Mutating an antibody Fv against an archaeal DUF504 protein

The target was a DUF504 domain-containing protein from Archaea, or possibly one domain of it. Its site combined a stretch of strands with neighbouring loops and helical residues, mixing hydrophobic and charged side chains.

Target sequence: MSTPRELLNRIKWSVSPSLEDVLVYYVDRGAPSDVGCVQGEVIEKLERGLFVLKGGTHIPYHRIFRIEHRGTPIYYREDKDPRAKPPRS

Starting Fv, heavy and light chains: VH: EVQLVESGGGLVQPKGSLKLSCAASGFTFSDYPMNWVRQAPGKGLEWVARIRSKEYNYATYYADSVKDRFTISRDDSQSMLYLQMNNLKTEDTAMYYCVRGNYYYSPRFVGLSFDYWGQGTLVTVSA VL: DIQMTQSTSSLSASLGDRVTISCRASQDIFRHFNWYQQKPDGTVKVLIYYADNLQSGVPSRFSGSGSGTDYSLTISNLEQEDIATYFCQQYLSTLVTFGGGTKLEIK

Predicted complex (target, then binder):
């Protein structure tokens, strides 16, 4: 299975240089539901261990749990999705 | 002062064609994504199409309702936005607005909004 | 396709009131959300971007809030010039969609 970095680079260099129509979901402690989501077009750089947003924020790839392209999931780690947790008993 | 002035609206019969224009001034037109948004009489707003700047290779996007019938284009040297409308239908009757997109940057988010709107040009499609 | 719902199509209030207009998205849009004002003459402008950021030149009596699927616009101390229709918008998808609008009138 391709890594988030490999998938994002594949789209950038093969299909969409600006990563349009890409959504990246990541673990973001402190955000509502502990989930952050950014559009691919606001990613400035795809570094070795992290990606950088145009606003300057650095996000490690290992926090990514879901990537969608044109509305279709192409990467999903349910075990990392904060919203996939079972309810408290 | 940012200004967007639409023209080219009018009365047209179904299956006809019409080309809308938008003259932009007061900003560096070539730096901004541009959009068309329409509003049918007494109805809400509907986004129609977008064209990105040259930096993004003039990428275009269309609402499903107009895909393959409408073509958005721009002329950066004249600061003009266009909408070629073919095979018009009665449901295309609306006020058509020329709309500038803009980005807002913060360490925690990137916002995108339609920050300037023209006065609109009316297109009426009726037999 | 992300649908935006403004369940209240029309709202009446008095000058000086505090008014809240609601909008719900069909899925979490992670605050990729704006508010627009359309005056009776058809003039449209953005009021709030990214859920709660006030656009430059907009009076501070306007404020936005919300996250997830539920968002709201609040107008404190309602003025005559606030007679308008208010539209919410999501832009998380490149296929941008608007709510159906909420028409605000003064009693």
């Amino acid at each position: 299975m391709s890594t988030p970095r490999e998938l994002l680079n594949r789209i950038k260099w093969s299909v969409s240089p600006s990563l349009e129509d890409v959504l990246v979901y990541y673990v973001d402690r402190g955000a509502p539901s502990d989930v952050g989501c950014v559009q691919g077009e606001v990613i400035e750089k795809l570094e070795r261990g992290l990606f950088v947003l145009k606003g300057g924020t650095h996000i490690p790839y290992h926090r990514i749990f879901r990537i969608e392209h044109r509305g279709t999931p192409i990467y999903y780690r349910e075990d990392k999705d904060p919203r996939a947790k079972p309810p408290r008993s | 002062e940012v200004q967007l002035v639409e023209s080219g609206g009018g009365l047209v019969q179904p299956k006809g064609s019409l080309k809308l224009s938008c003259a932009a001034s007061g900003f560096t037109f070539s730096d901004y994504p541009m959009n068309w948004v329409r509003q049918a009489p007494g109805k809400g707003l509907e986004w129609v199409a977008r064209i990105r700047s040259k930096e993004y290779n003039y990428a275009t996007y269309y609402a499903d309702s107009v895909k393959d019938r409408f073509t958005i284009s721009r002329d950066d040297s004249q600061s003009m936005l266009y909408l070629q409308m073919n095979n018009l239908k009665t449901e295309d009757t609306a006020m058509y607005y020329c709309v500038r997109g803009n980005y807002y940057y913060s360490p925690r988010f990137v916002g995108l909004s339609f920050d300037y709107w023209g006065q609109g040009t009316l297109v009426t499609v009726s037999a | 396709d992300i649908q935006m719902t403004q369940s209240t199509s029309s709202l009446s209030a008095s000058l000086g009131d505090r008014v809240t207009i609601s909008c719900r998205a069909s899925q979490d849009i992670f605050r990729h959300f704006n508010w627009y004002q359309q005056k009776p003459d058809g003039t449209v402008k953005v009021l709030i971007y990214y859920a709660d950021n006030l656009q430059s030149g907009v009076p501070s009596r306007f404020s936005g809030s919300g996250s997830g699927t539920d968002y709201s616009l609040t107008i404190s101390n309602l003025e005559q010039e606030d007679i308008a229709t208010y539209f919410c918008q999501q832009y998380l998808s490149t296929l941008v969609t608007f709510g159906g609008g909420t028409k605000l009138e003064i009693k």

Numbering runs sequentially along each chain and follows no antibody scheme. At the start, the light chain covered target Leu23, Tyr25, Val35, Cys37 and Gln39 and reached Asp21 and Arg83, while the heavy chain met target Ser18, Glu41, Val42, Lys54 and Thr57. Every structure was computed, and each effect came from comparing predicted interfaces, not from measurement. Each variant was made from, and judged against, the best design so far, called the template.

1. The first variant was heavy S106G + light L92A. Heavy Ser106 had grazed target Gly55, and light Leu92 had rested against target Leu23. With both mutations in place, the binder was predicted to underperform the template by far, and no reliable pose emerged. A floppier CDR-H3 or a smaller hydrophobic contact could have been responsible.

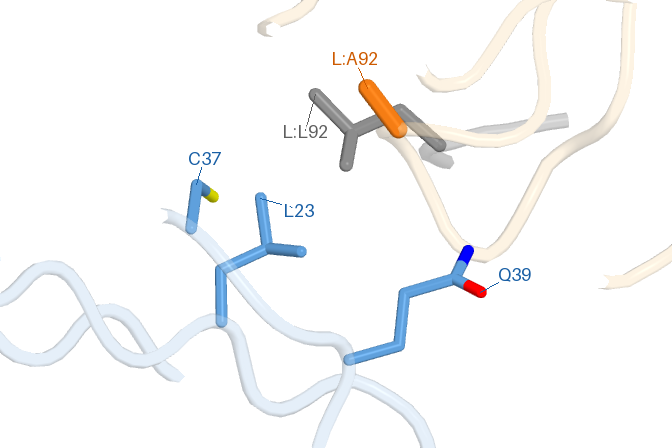
Light L92A is shown with the old side chain gray, the new one orange, and target Leu23, Cys37 and Gln39 blue. Dashes in these pictures mark polar contacts in a single prediction; the text follows the consensus of the predictions, so the two can differ.

2. Light Y91Q changed a CDR-L3 residue whose backbone hydrogen-bonded to target Gln39. With it, the modelled binder held the target about as firmly, and the template stayed. The bond survived, plausibly because it did not need the ring. The pose shifted, gaining a hydrogen bond from heavy Tyr61 to target Glu41 but losing the packing of light His32 against Gln39, among other exchanges.

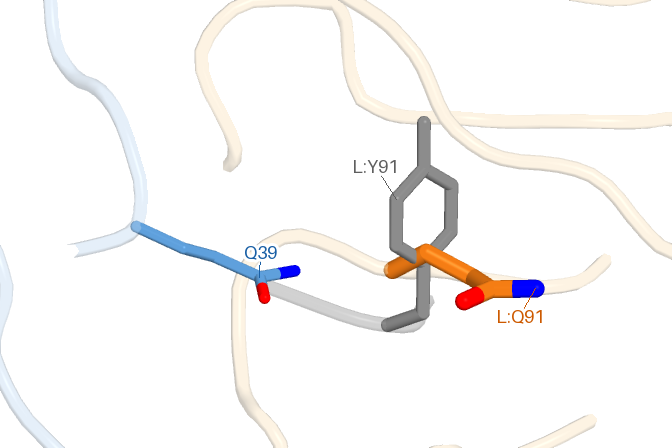
Light Y91Q is shown beside target Gln39.

3. Heavy S106Y + light F30L altered the serine near target Gly55 and a CDR-L1 ring that lay across target Tyr25, Val35, Cys37 and Arg83. Much weaker binding was computed for the pair, and the Fv could not be placed with confidence. Leucine may have covered that broad patch poorly, or tyrosine may have crowded CDR-H3.

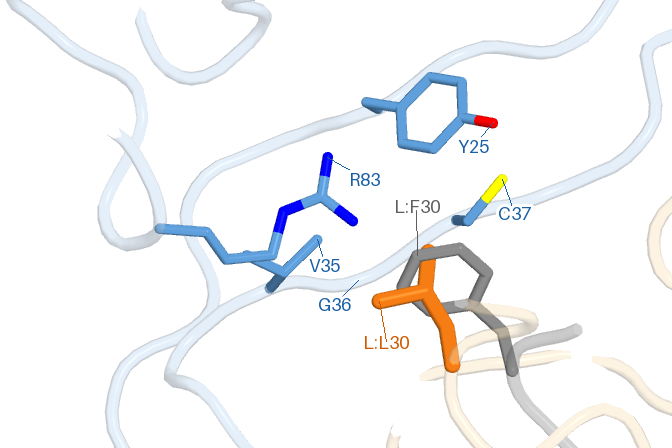
Light F30L is shown with target Tyr25, Val35, Cys37 and Arg83.

4. Light L92N + T94S changed the CDR-L3 leucine touching target Leu23 and the threonine that touched and hydrogen-bonded to target Asp21. Once they were introduced, the predicted interaction weakened sharply, leaving no dependable pose. Both variants that replaced Leu92 fared badly, hinting that its hydrophobic contact mattered, but each carried a second mutation.

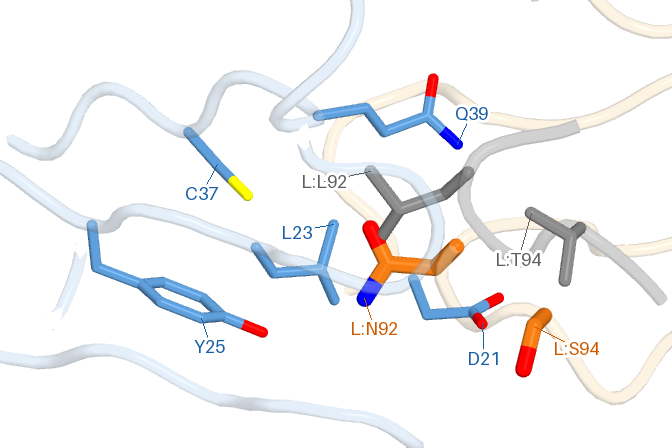
Light L92N + T94S is shown with target Asp21, Leu23, Tyr25, Cys37 and Gln39.

5. Heavy R52N replaced the CDR-H2 arginine that formed a salt bridge with target Glu41. With it in place, the binder was predicted to fall far short of the template. Asn52 only brushed target Glu20 and Glu41, probably because it lacked arginine's reach and charge. New contacts elsewhere, including a salt bridge from heavy Glu55 to target Lys54, did not compensate.

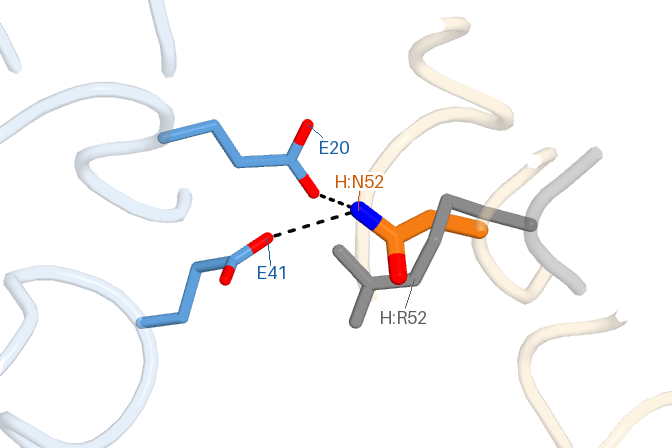
Heavy R52N is shown near target Glu20 and Glu41.

6. Heavy Y56E + light F30Y changed a CDR-H2 tyrosine resting on target Ser18 and the ring over target Tyr25, Val35, Cys37 and Arg83. With these mutations, the modelled binder held the target more firmly, and it became the template. Heavy Glu56 formed a salt bridge with target Lys54, while light Tyr30 kept the strand contacts and hydrogen-bonded to Arg83. The pose shifted: heavy Arg50 took over the salt bridge to target Glu41, and heavy Arg52 now lay against that glutamate and bonded to its backbone. Better charge pairing was a plausible cause, though this comparison could not divide the credit.

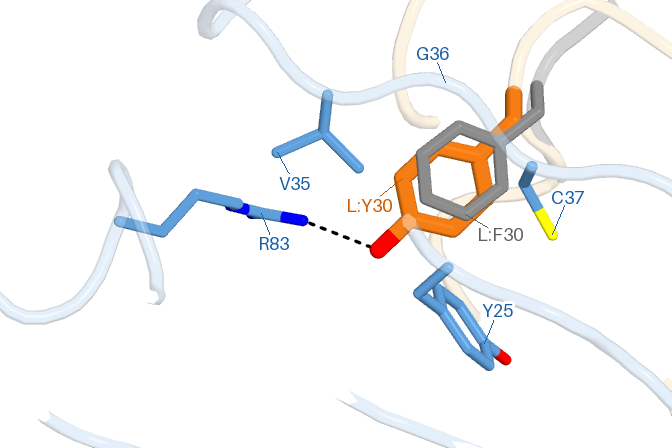
Light F30Y is shown with target Tyr25, Val35, Cys37 and Arg83.

7. Heavy F109V + light T94S altered a CDR-H3 residue with no consistent target contact and the threonine bonded to target Asp21. The computed result was much weaker binding. Light Ser94 kept the hydrogen bond, but the salt bridge to target Glu41 passed from heavy Arg50 back to Arg52, and heavy Tyr103 left target Lys54. Phe109 may have supported the loop's shape, although neither mutation was tested alone.

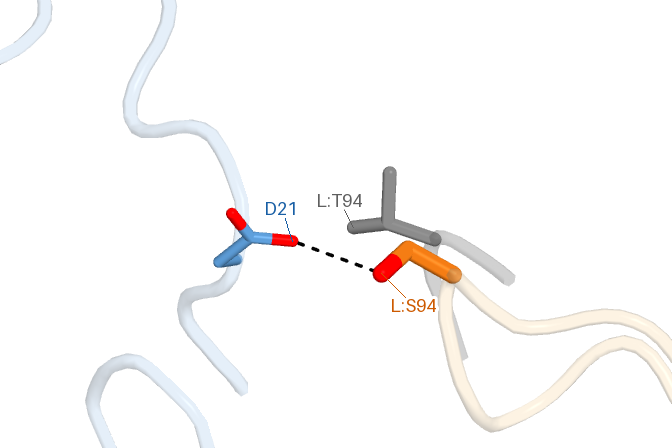
Light T94S is shown beside target Asp21.

8. Heavy E56Y put tyrosine back in place of the glutamate paired with target Lys54. Once it was introduced, the predicted interaction weakened. Tyr56 returned to target Ser18 and offered Lys54 a hydrogen bond, while heavy Arg52 lost its bond to the backbone of target Glu41. Because light Tyr30 remained, this variant isolated a contribution from Glu56, probably through its negative charge.

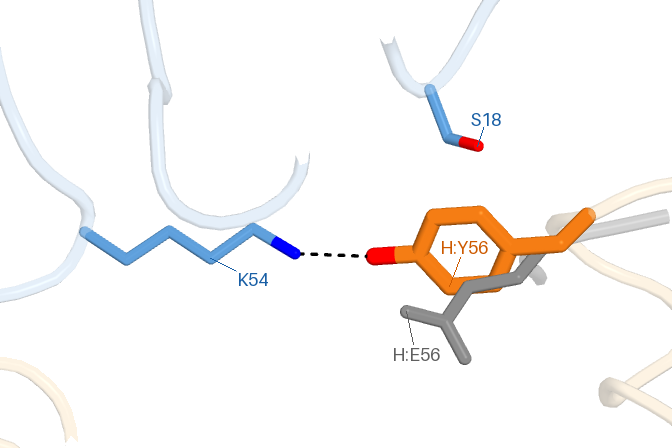
Heavy E56Y is shown with target Ser18 and Lys54, the old binder laid onto the new pose.

9. Heavy R108S replaced a CDR-H3 arginine that formed a salt bridge with target Asp28. With serine in place, the binder was predicted to underperform the template. Ser108 made no lasting contact with the target, which suggested that this acidic loop residue called for a long, positive partner.

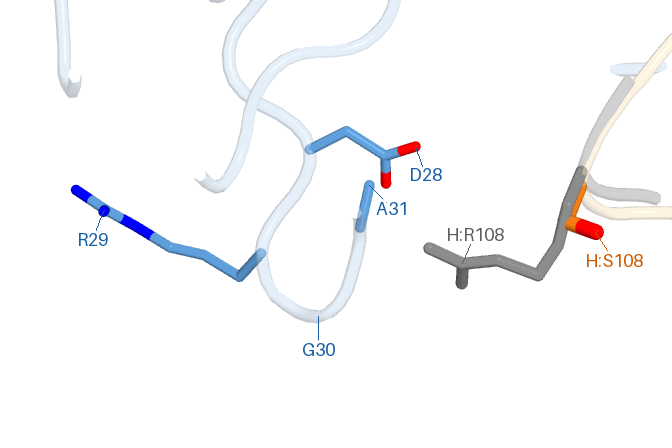
Heavy R108S is shown with target Asp28, Arg29, Gly30 and Ala31.

10. Heavy Y105F removed the hydroxyl from a CDR-H3 ring lying against target Lys54 and Gly55. With it, the modelled binder held the target more firmly, and the mutation joined the template. Phe105 touched the same residues, so the contacts did not explain the gain. Perhaps the hydroxyl had been partly buried without a good hydrogen-bond partner.

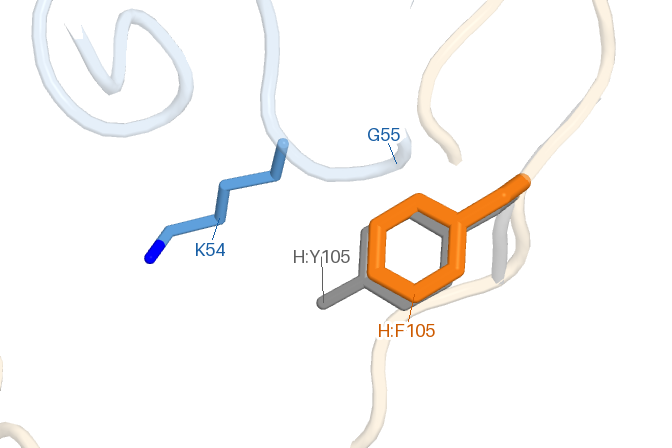
Heavy Y105F is shown against target Lys54 and Gly55.

11. Heavy R108Y + light Y30Q replaced the arginine paired with target Asp28 and the ring covering target Tyr25, Val35 and Cys37. Far weaker binding was computed, with no trustworthy pose. Losing a salt bridge and an aromatic contact together was the likely cause, though the share of each remained unknown.

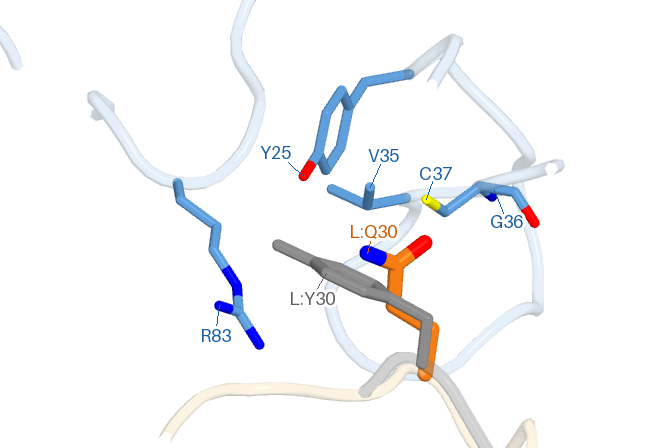
Light Y30Q is shown on the earlier design's pose with target Tyr25, Val35, Cys37 and Arg83.

12. Heavy R52L replaced the arginine that lay against target Glu41 and bonded to its backbone, but also sat near the like charge of target Lys54. Once leucine was introduced, the predicted interaction weakened greatly, and no convincing pose was found. Any relief of repulsion was apparently outweighed by losing arginine's length and hydrogen bonding.

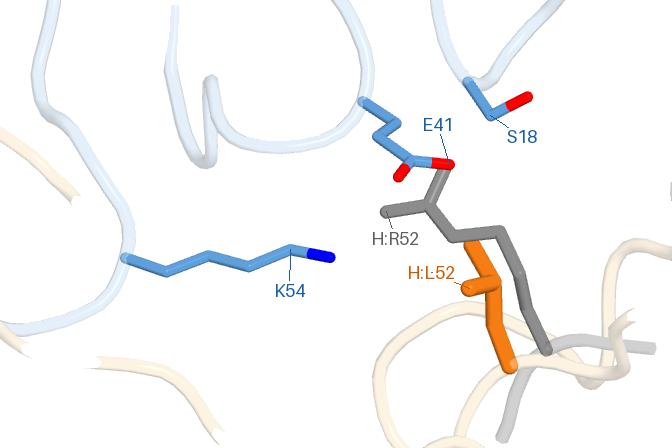
Heavy R52L is shown with target Ser18, Glu41 and Lys54.

13. Heavy R52V put a short, branched side chain at the same contact with target Glu41. With it in place, the binder was predicted to trail the template by far. Val52 had no stable target contact, and heavy Pro107 lost its backbone bond to target Thr57, although heavy Arg108 gained one to the backbone of target Arg29. Polar and hydrophobic replacements had both fared badly, pointing to a need for arginine's reach and charged, hydrogen-bonding tip.

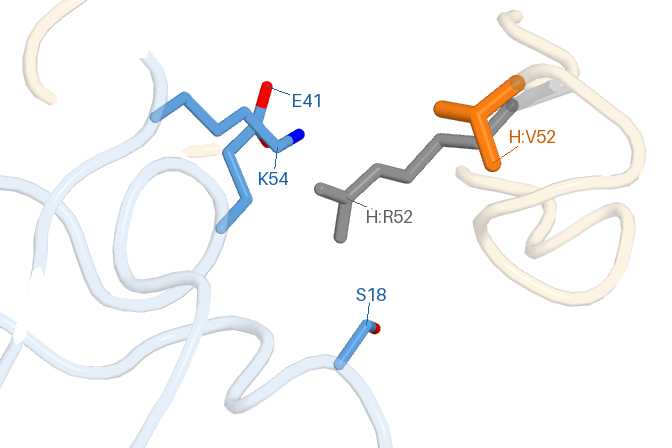
Heavy R52V is shown with target Ser18, Glu41 and Lys54.

14. Heavy R50G + F105Y removed the arginine paired with target Glu41 and restored the hydroxyl on the ring beside target Lys54 and Gly55. With both, the modelled binder held the target far less firmly and had no reliable pose. This sequence differed from variant 6 only by R50G, so the loss of the pose pointed to Arg50, probably through its salt bridge or its support of CDR-H2.

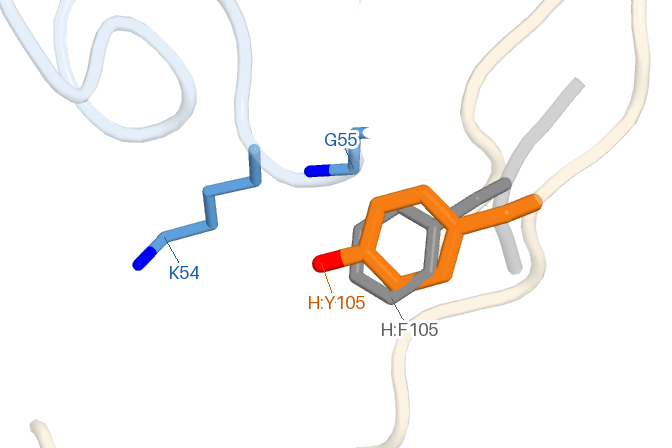
Heavy F105Y is shown on the earlier design's pose with target Lys54 and Gly55.

15. Heavy E56A + light D28E changed the salt-bridge partners of target Lys54 and Arg83, respectively. The computation gave weaker binding. Light Glu28 kept its bridge, whereas heavy Ala56 merely skimmed target Ser18 and Glu20, and heavy Glu55 paired with Lys54 instead. Losing Glu56 was a plausible cause, in line with variant 8, but a cost from the longer light-chain acid could not be excluded.

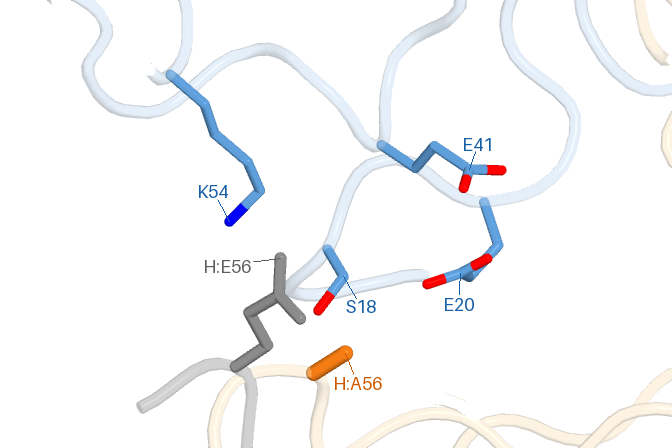
Heavy E56A is shown with target Ser18, Glu20, Glu41 and Lys54.

16. Heavy Y103F + light D28S altered a CDR-H3 ring touching target Lys54 and the aspartate paired with target Arg83. Once they were introduced, the predicted interaction weakened severely. Heavy Phe103 still touched Lys54, but light Ser28 made no persistent contact. The missing salt bridge was the more visible explanation, although the lost hydroxyl might also have mattered.

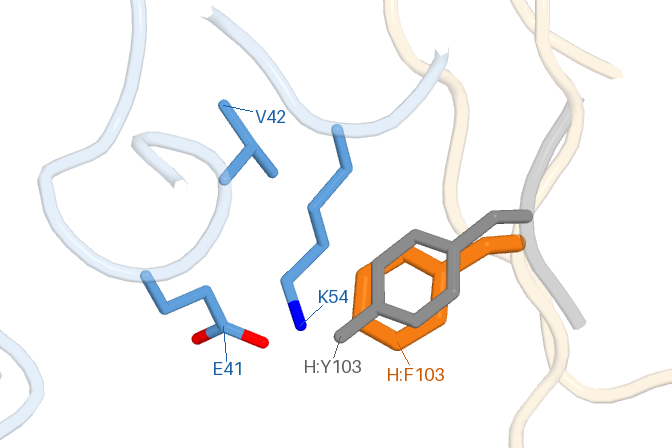
Heavy Y103F is shown with target Glu41, Val42 and Lys54.

The best design overall was variant 10, which carried heavy Y56E + heavy Y105F + light F30Y. Its interface was modelled with confidence, and it was predicted to bind far better than the starting Fv.

Final sequences: VH: EVQLVESGGGLVQPKGSLKLSCAASGFTFSDYPMNWVRQAPGKGLEWVARIRSKEENYATYYADSVKDRFTISRDDSQSMLYLQMNNLKTEDTAMYYCVRGNYYFSPRFVGLSFDYWGQGTLVTVSA VL: DIQMTQSTSSLSASLGDRVTISCRASQDIYRHFNWYQQKPDGTVKVLIYYADNLQSGVPSRFSGSGSGTDYSLTISNLEQEDIATYFCQQYLSTLVTFGGGTKLEIK

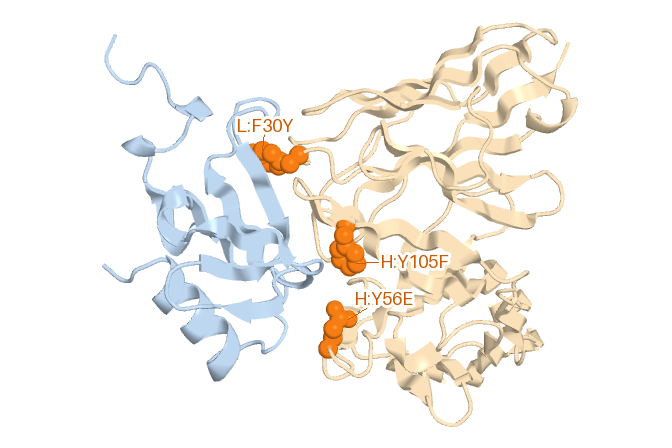
The whole final complex is shown with the target pale blue, the binder pale orange, and the side chains that differ from the start as orange spheres.

Taken together, the predictions favored a binder that met the target's charges with opposite ones. On the heavy chain, that meant glutamate at 56 for target Lys54, arginines at 50 and 52 for target Glu41, and arginine at 108 for target Asp28. An acid at light 28, facing target Arg83, also seemed useful, though the evidence came only from paired mutations.

For packing, the predictions preferred phenylalanine to tyrosine at heavy 105. Less certainly, they favored an aromatic ring at light 30 over target Tyr25, Val35 and Cys37, and leucine at light 92 against target Leu23. Hydrogen bonds to target Asp21, Gln39 and Thr57 rounded out the interface, and light 91, which bonded through its backbone, tolerated glutamine. The changes to avoid were shortening or neutralizing the charged partners, especially heavy Arg52. Heavy Ser106 and Phe109 also deserved caution, since every pair that altered either was predicted to bind far more weakly.